Redesigning an antibody against an acyl carrier protein

The binder covers a strongly acidic stretch of helices and loops on an acyl carrier protein from Coprococcus catus, where a few hydrophobic side chains lie among aspartates and glutamates. Every structure and binding outcome described here is computed, not measured.

Target sequence: MTRDQVKDIVFRTFTDVIADDEIEITEDSGIMDDLDMDSIEMQEVFSDLEEEFEVEILDSMLKRMITIGDVIDVMTELQGKAD

Starting antibody Fv: VH: QVQLQESGPGLVKPSETLSLTCTVSGGSVSSRRGYWGWIRQPPGKGLEWIGSISHSGSTNYNPSLKSRVTISVDTSKNQFSLKMNSMTAADTAVYYCARIHVRKDRRGDYYPRVYFAYWGQGTLVTVSS VL: QSALTQPPSVSGAPGQRVAISCTGSSANIGAGAAVHWYQQLPRTAPKLLIYGNSRRISGVPDRFSGSQSGTSASLVITGLQPEDEADYFCQSLDPSTGHIVFGTGTKVTVL

Predicted complex (target, then binder):
Amino acid sequence: MTRDQVKDIVFRTFTDVIADDEIEITEDSGIMDDLDMDSIEMQEVFSDLEEEFEVEILDSMLKRMITIGDVIDVMTELQGKAD
Amino acid sequence: QVQLQESGPGLVKPSETLSLTCTVSGGSVSSRRGYWGWIRQPPGKGLEWIGSISHSGSTNYNPSLKSRVTISVDTSKNQFSLKMNSMTAADTAVYYCARIHVRKDRRGDYYPRVYFAYWGQGTLVTVSS
Amino acid sequence: QSALTQPPSVSGAPGQRVAISCTGSSANIGAGAAVHWYQQLPRTAPKLLIYGNSRRISGVPDRFSGSQSGTSASLVITGLQPEDEADYFCQSLDPSTGHIVFGTGTKVTVL
């Protein structure tokens, strides 16, 4: 998958959980700071991503995920290794 | 992280109205993802959903209780409330407030996921003369 | 709207496997609504254990697993531990009305 294809899936996954058309989501959006997601909502997103990409997201990888752009970067790396 | 705390009287006389309040902290009751619920549990028995209210004020009630239940939101106090009319001994229970997570599946392969993510500690309400 | 049916109790020795059934209908689980599971320790509020049929909440041991088939769901506890002694409730909804339904509850006893 290209980074743009990964981006589309990641954006869709966050949009489904946030469920608010008035919140703009960008790669610079802070998951905690800008999107106000609680820990269970975050786990739901990451579980959806693991299922979609058929990979496991390790705790060390979660620590890198500050913005949505970070999530795209990490998922792109994981998708490349799974191929 | 969202925290919830029930408050209200522990004793209600038969035929009177129960009024309970849930104070929300670590989050806003008016959040656009805000869905809030009331659940009860008679001593030694199971859980019964009473009703829910969304951030927009839309309510959904258990049909068996609907005629005597009202759930409302007070954004100025960051609270939501339960009123239940015509209390009887059968209404003696622990009452819980909860944060509800609602997710609609866009892929068409899953139905909505609606679950109680965070719970208050509960408050016992006894209906007795 | 009726409660989802669960066995009133199950028991096992430490290390054993127990399974808790959750039987719904074509209006809820059979309509594809997800099943969620809650653990309630004595004198405490219920706590979300599993959501979306099989997804464990962070911190829940992998000896807990959930599954769904047809109009029913199951919670399995392998390697049963004394701290697993609790009440367990399943929960789903009727997608056509949004009405939420809990299971009748199962007491797990560790012998």

Binder residues are marked HC (heavy chain) or LC (light chain), and unmarked residues are the target's. Numbering runs sequentially along each chain. Each mutant is built from and compared with the parent, the best design so far.

The binder is first changed by HC Y118→S, and what follows is a large predicted impairment of binding. This CDR-H3 tyrosine rests against target D38 and I40 and hydrogen bonds to D38 and S39. With serine, no reliable complex is modelled. Serine keeps a hydroxyl, but probably lacks the reach and surface of the ring.

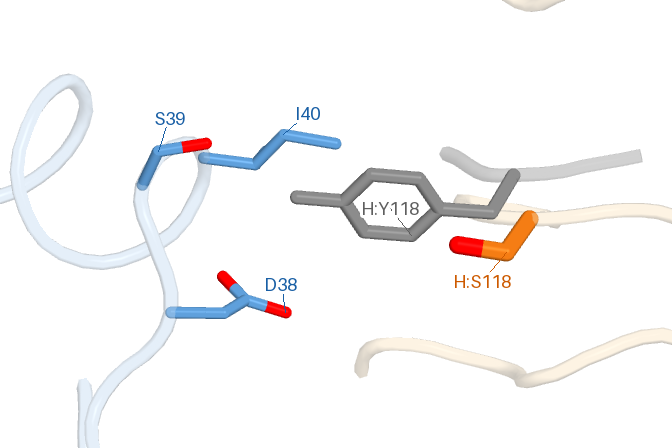
HC Y118→S beside target D38, S39 and I40, with the old side chain gray, the new one orange and target residues blue. Throughout, dashed lines are the polar contacts of just the one model drawn; the text follows the consensus of the predictions, so the two can differ.

For LC I57→K, much weaker binding is computed. The CDR-L2 isoleucine lies against target I40, whereas the lysine mutant has no dependable placement. Even on an acidic target, a positive charge seems poorly suited to a hydrophobic spot.

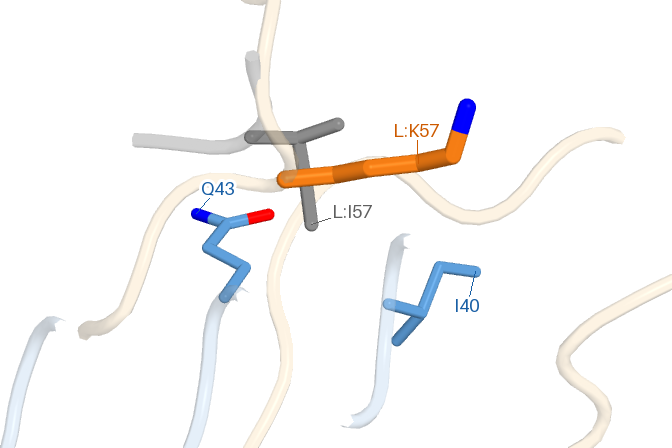
LC I57→K with target I40 and Q43.

HC R113→W seems, in the prediction, to help binding greatly. The CDR-H3 arginine forms salt bridges with target E44 and D48, while the tryptophan makes no lasting contact. Elsewhere, HC S31 gains a hydrogen bond to D36, HC K104 a backbone hydrogen bond to D16, and HC A117 contact with I40, although HC R99 loses its bridge to E41. The benefit may be indirect, through a resettling of the loop. This mutant becomes the parent.

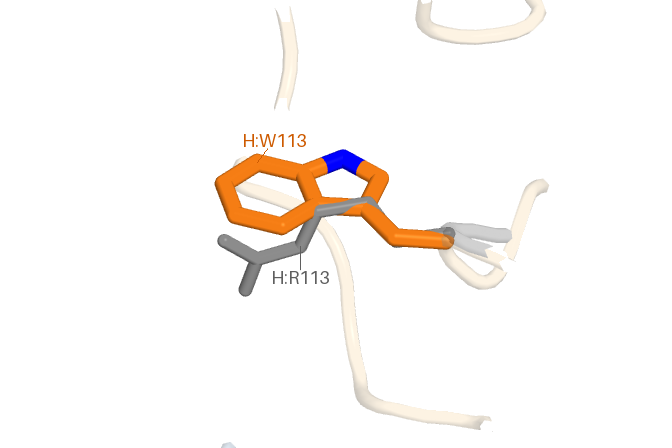
HC R113→W, with the old binder laid onto the new pose and no target residue near enough to draw.

With HC R32→K, HC R103→W and HC Y118→K, predicted binding moves sharply downward. In the parent, HC R32 pairs with target E22, HC R103 touches V17 and bridges E44 and D48, and HC Y118 covers D38 and I40. The mutant yields no trustworthy complex, and the three replacements cannot be judged separately.

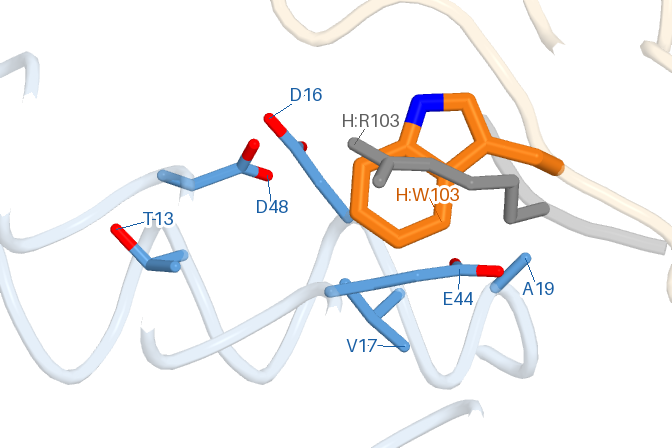
HC R103→W, laid onto the parent's pose, with target V17, E44, D48 and their neighbours.

Against the parent, the mutant with HC R103→F, HC A117→G, LC Y51→W and LC S58→A is predicted to be far weaker. The original side chains meet target V17, I40, E44 and Q43, respectively, and the mutant's position is uncertain. Phenylalanine cannot reproduce the salt bridges of HC R103, which is one possible cause.

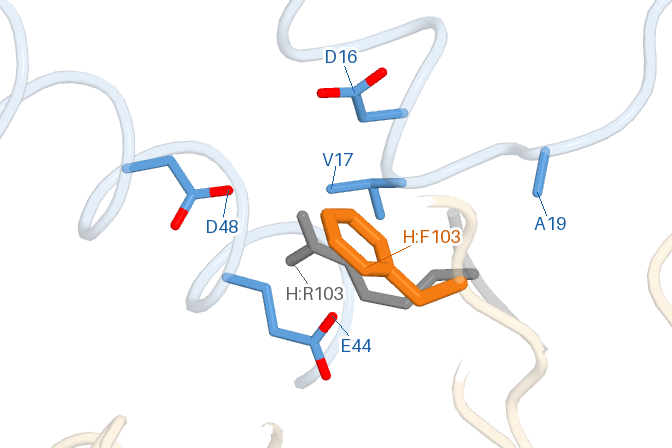
HC R103→F, laid onto the parent's pose, with target D16, V17, A19, E44 and D48.

After HC I100→L, LC Y51→M and LC I57→L, modelled binding improves. HC 100 has no persistent target contact with either side chain. At framework position LC 51, methionine lies against target E44, as tyrosine does, while leucine at LC 57 settles onto I40, which isoleucine only grazes in this parent. HC K104 gains a salt bridge to D21, and HC Y115 loses its hydrogen bond to E44. A closer fit around I40 and E44 may contribute. All three replacements are carried forward.

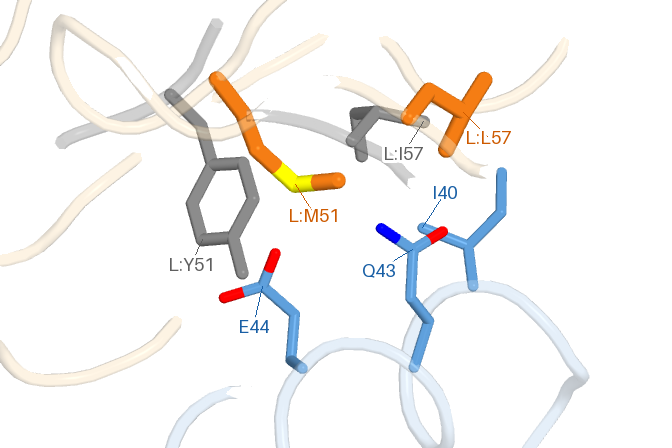
LC Y51→M and LC I57→L with target I40, Q43 and E44.

The next mutant carries HC H101→Q, HC V114→A, HC Y115→F and LC R55→K, and the predicted consequence is severe impairment. HC H101 hydrogen bonds to target D38 and touches I40 and E41; glutamine bonds instead to E44 and the V17 backbone. HC 114 remains without stable contact, and HC F115 keeps contact with I40 and adds E44. LC R55 bridges E44, D48 and E51, but lysine retains only E51. Arginine's broad guanidinium group can engage several carboxylates at once, so its removal plausibly contributes.

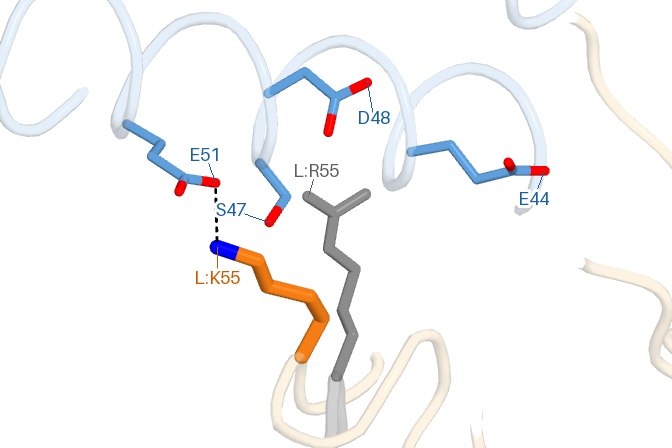
LC R55→K with target E44, S47, D48 and E51.

The computation gives far weaker binding for HC H101→E, HC V102→L and HC R103→H. No credible complex emerges. HC V102 only brushes the target, but its neighbours both face acids: D38 and E41 for HC H101, E44 and D48 for HC R103. Adding a negative charge while giving up a positive one probably works against this surface.

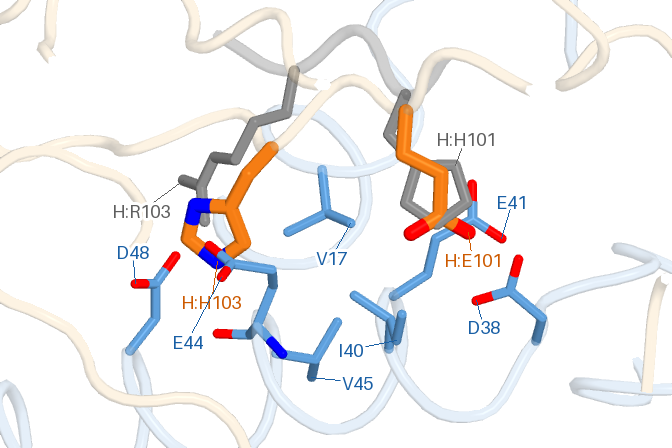
HC R103→H and HC H101→E, laid onto the parent's pose, with target D38, E41, E44, D48 and their neighbours.

Together, HC H101→N, HC V102→I and LC L57→I appear to hurt predicted binding. Asparagine preserves the hydrogen bond to target D38 and the contact with E41, and HC 102 stays marginal. However, both HC 101 and LC 57 lose their contact with I40, and LC R55 loses its bridge to E44. Poorer coverage of I40 is a possible explanation.

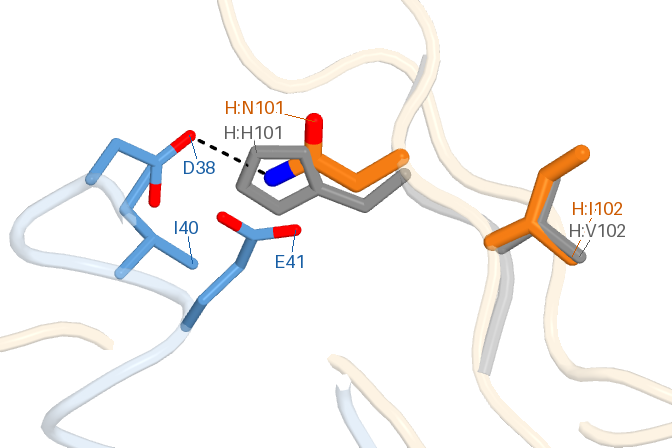
HC H101→N and HC V102→I with target D38, I40 and E41.

For the reversion LC M51→Y, the direction of predicted binding is downward. Both side chains lie against target E44. Tyrosine restores hydrogen bonds from HC Y115 and HC Y118, but HC R103 packs less against E44 and HC R106 loses a salt bridge to D48. This single replacement shows that methionine is favored in this parent, perhaps because a flexible side chain accommodates the neighbouring CDR-H3 better than a ring.

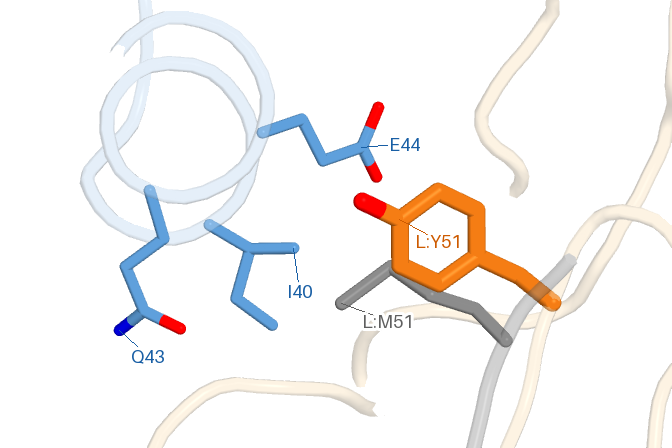
LC M51→Y with target I40, Q43 and E44.

HC Y118→L is expected to bind more weakly than the parent. Tyrosine covers target D38 and I40, whereas leucine keeps hold of neither. Taken with the serine mutant, this suggests that neither a hydroxyl nor a hydrophobic side chain is enough without the long, flat ring.

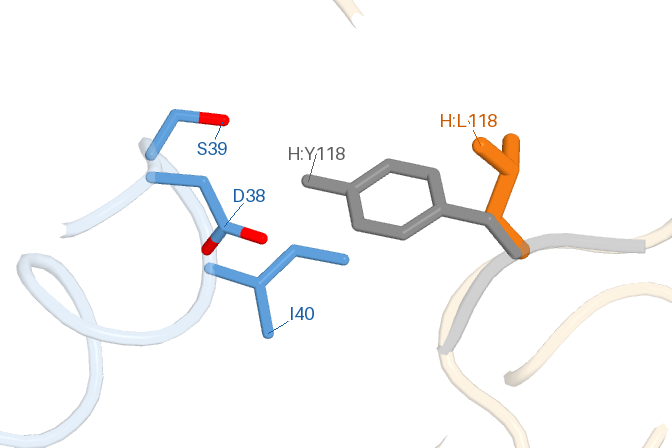
HC Y118→L with target D38, S39 and I40.

Predicted binding deteriorates greatly after HC S31→P, HC R33→Q and LC M51→W. In CDR-H1, proline gives up the serine's hydrogen bond to target D36. Glutamine touches A19, abandoning the arginine's salt bridge to E41 and its contacts with I18, L35 and D36. HC R32 also loses D20 and E22. Tryptophan at LC 51 touches S47 as well as E44, but this probably cannot offset the loosening of CDR-H1.

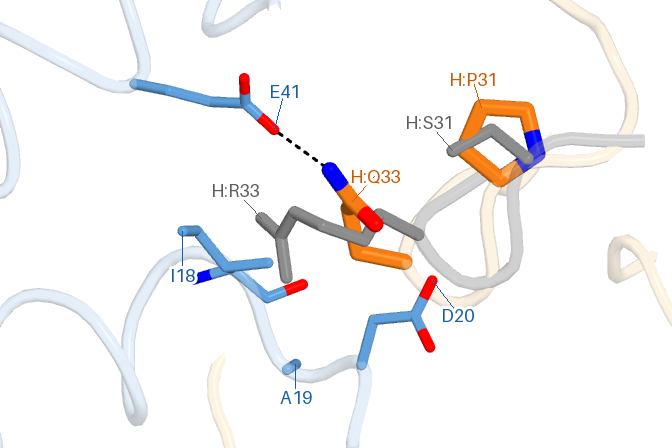
HC R33→Q and HC S31→P, with the old binder laid onto the new pose, beside target I18, A19, D20 and E41.

Introducing HC H101→Q, HC Y115→V and HC Y118→L brings a large predicted impairment. All three original rings lie against target I40, and without them no reliable complex is found. HC Y118→L is unfavorable alone, and the other two replacements probably strip this patch further.

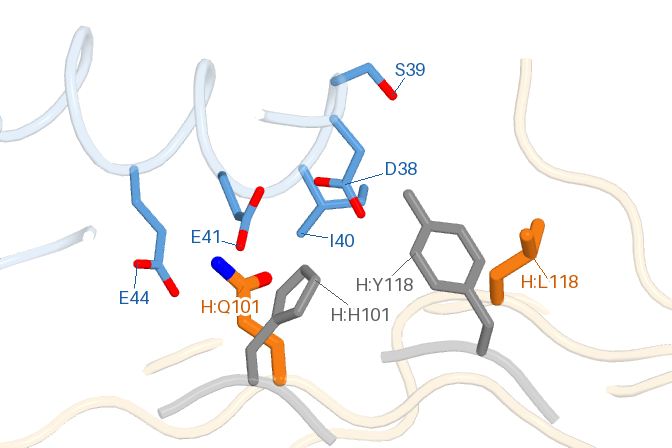
HC H101→Q and HC Y118→L with target D38, S39, I40, E41 and E44.

Tighter binding is computed for HC K104→R, HC G108→S, LC L57→I and LC S58→T. At HC 104, arginine keeps the lysine's backbone hydrogen bond to target D16, contact with A19 and salt bridge to D21. HC 108 makes no regular contact either way, and isoleucine at LC 57 loosens the contact with I40. Threonine at LC 58 keeps the backbone hydrogen bond to Q43 and adds another hydrogen bond to it, while HC Y115 regains its bond to E44. These polar gains may explain the result, though no replacement is isolated. The mutant becomes the parent.

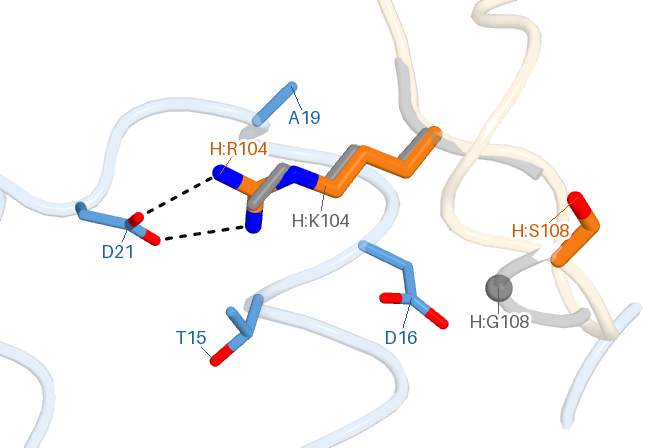
HC K104→R and HC G108→S with target T15, D16, A19 and D21.

The combination of HC R103→A, HC R104→K, HC D105→R and HC A117→P seems to hurt modelled binding badly. Alanine still touches target V17 but loses the salt bridges to E44 and D48, which HC R105 takes over. HC K104 keeps D16 and D21, and HC P117 presses more closely on I40. Meanwhile, HC R106 shifts from E51 and E52 to D16. Moving the charge along the loop may disturb the placement of its neighbours.

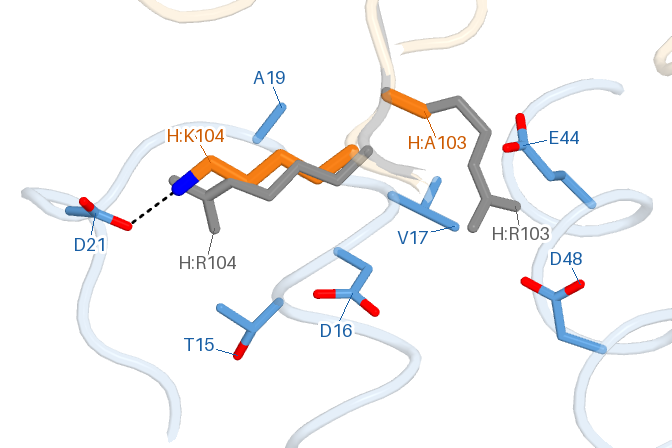
HC R104→K and HC R103→A with target D16, V17, D21, E44, D48 and their neighbours.

The best design overall carries HC I100→L, HC K104→R, HC G108→S, HC R113→W, LC Y51→M and LC S58→T, with LC 57 back to isoleucine. It is predicted to bind far better than the starting antibody, with a confidently modelled interface in which HC W113 now rests against target E44.

Final sequence: VH: QVQLQESGPGLVKPSETLSLTCTVSGGSVSSRRGYWGWIRQPPGKGLEWIGSISHSGSTNYNPSLKSRVTISVDTSKNQFSLKMNSMTAADTAVYYCARLHVRRDRRSDYYPWVYFAYWGQGTLVTVSS VL: QSALTQPPSVSGAPGQRVAISCTGSSANIGAGAAVHWYQQLPRTAPKLLIMGNSRRITGVPDRFSGSQSGTSASLVITGLQPEDEADYFCQSLDPSTGHIVFGTGTKVTVL

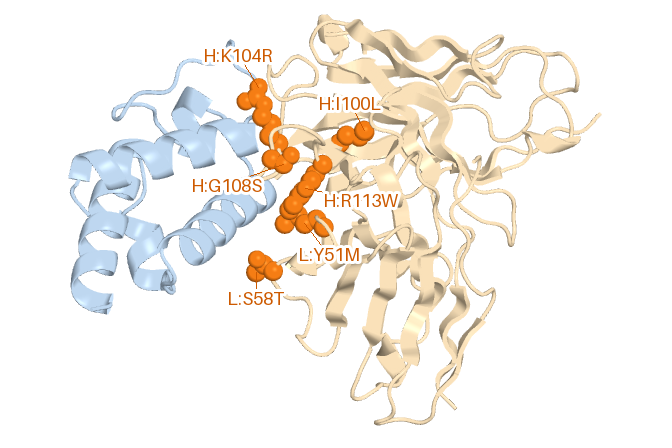
The whole final complex, with the target pale blue, the binder pale orange and side chains that differ from the start as orange spheres.

The predictions favor a binder that covers target I40 and places positive charges against the surrounding acids. The cover comes from rings at HC H101, HC Y115 and HC Y118, supported by flexible LC M51, with isoleucine or leucine nearby at LC 57. Arginines supply the charge: HC R32 for D20 and E22, HC R33 for E41, HC R104 for D21, HC R103 and LC R55 for E44 and D48, and HC R106 for E51 and E52. Small hydroxyl side chains at HC 31 and LC 58 hydrogen bond to D36 and Q43.

The predictions disfavor serine or leucine at HC 118, lysine at LC 57 and tyrosine at LC 51. Every mutant that replaces HC H101 or HC R103 also fares worse, although always alongside other replacements. Positive charge is not favored everywhere: at HC 113, tryptophan is preferred to an arginine that forms salt bridges.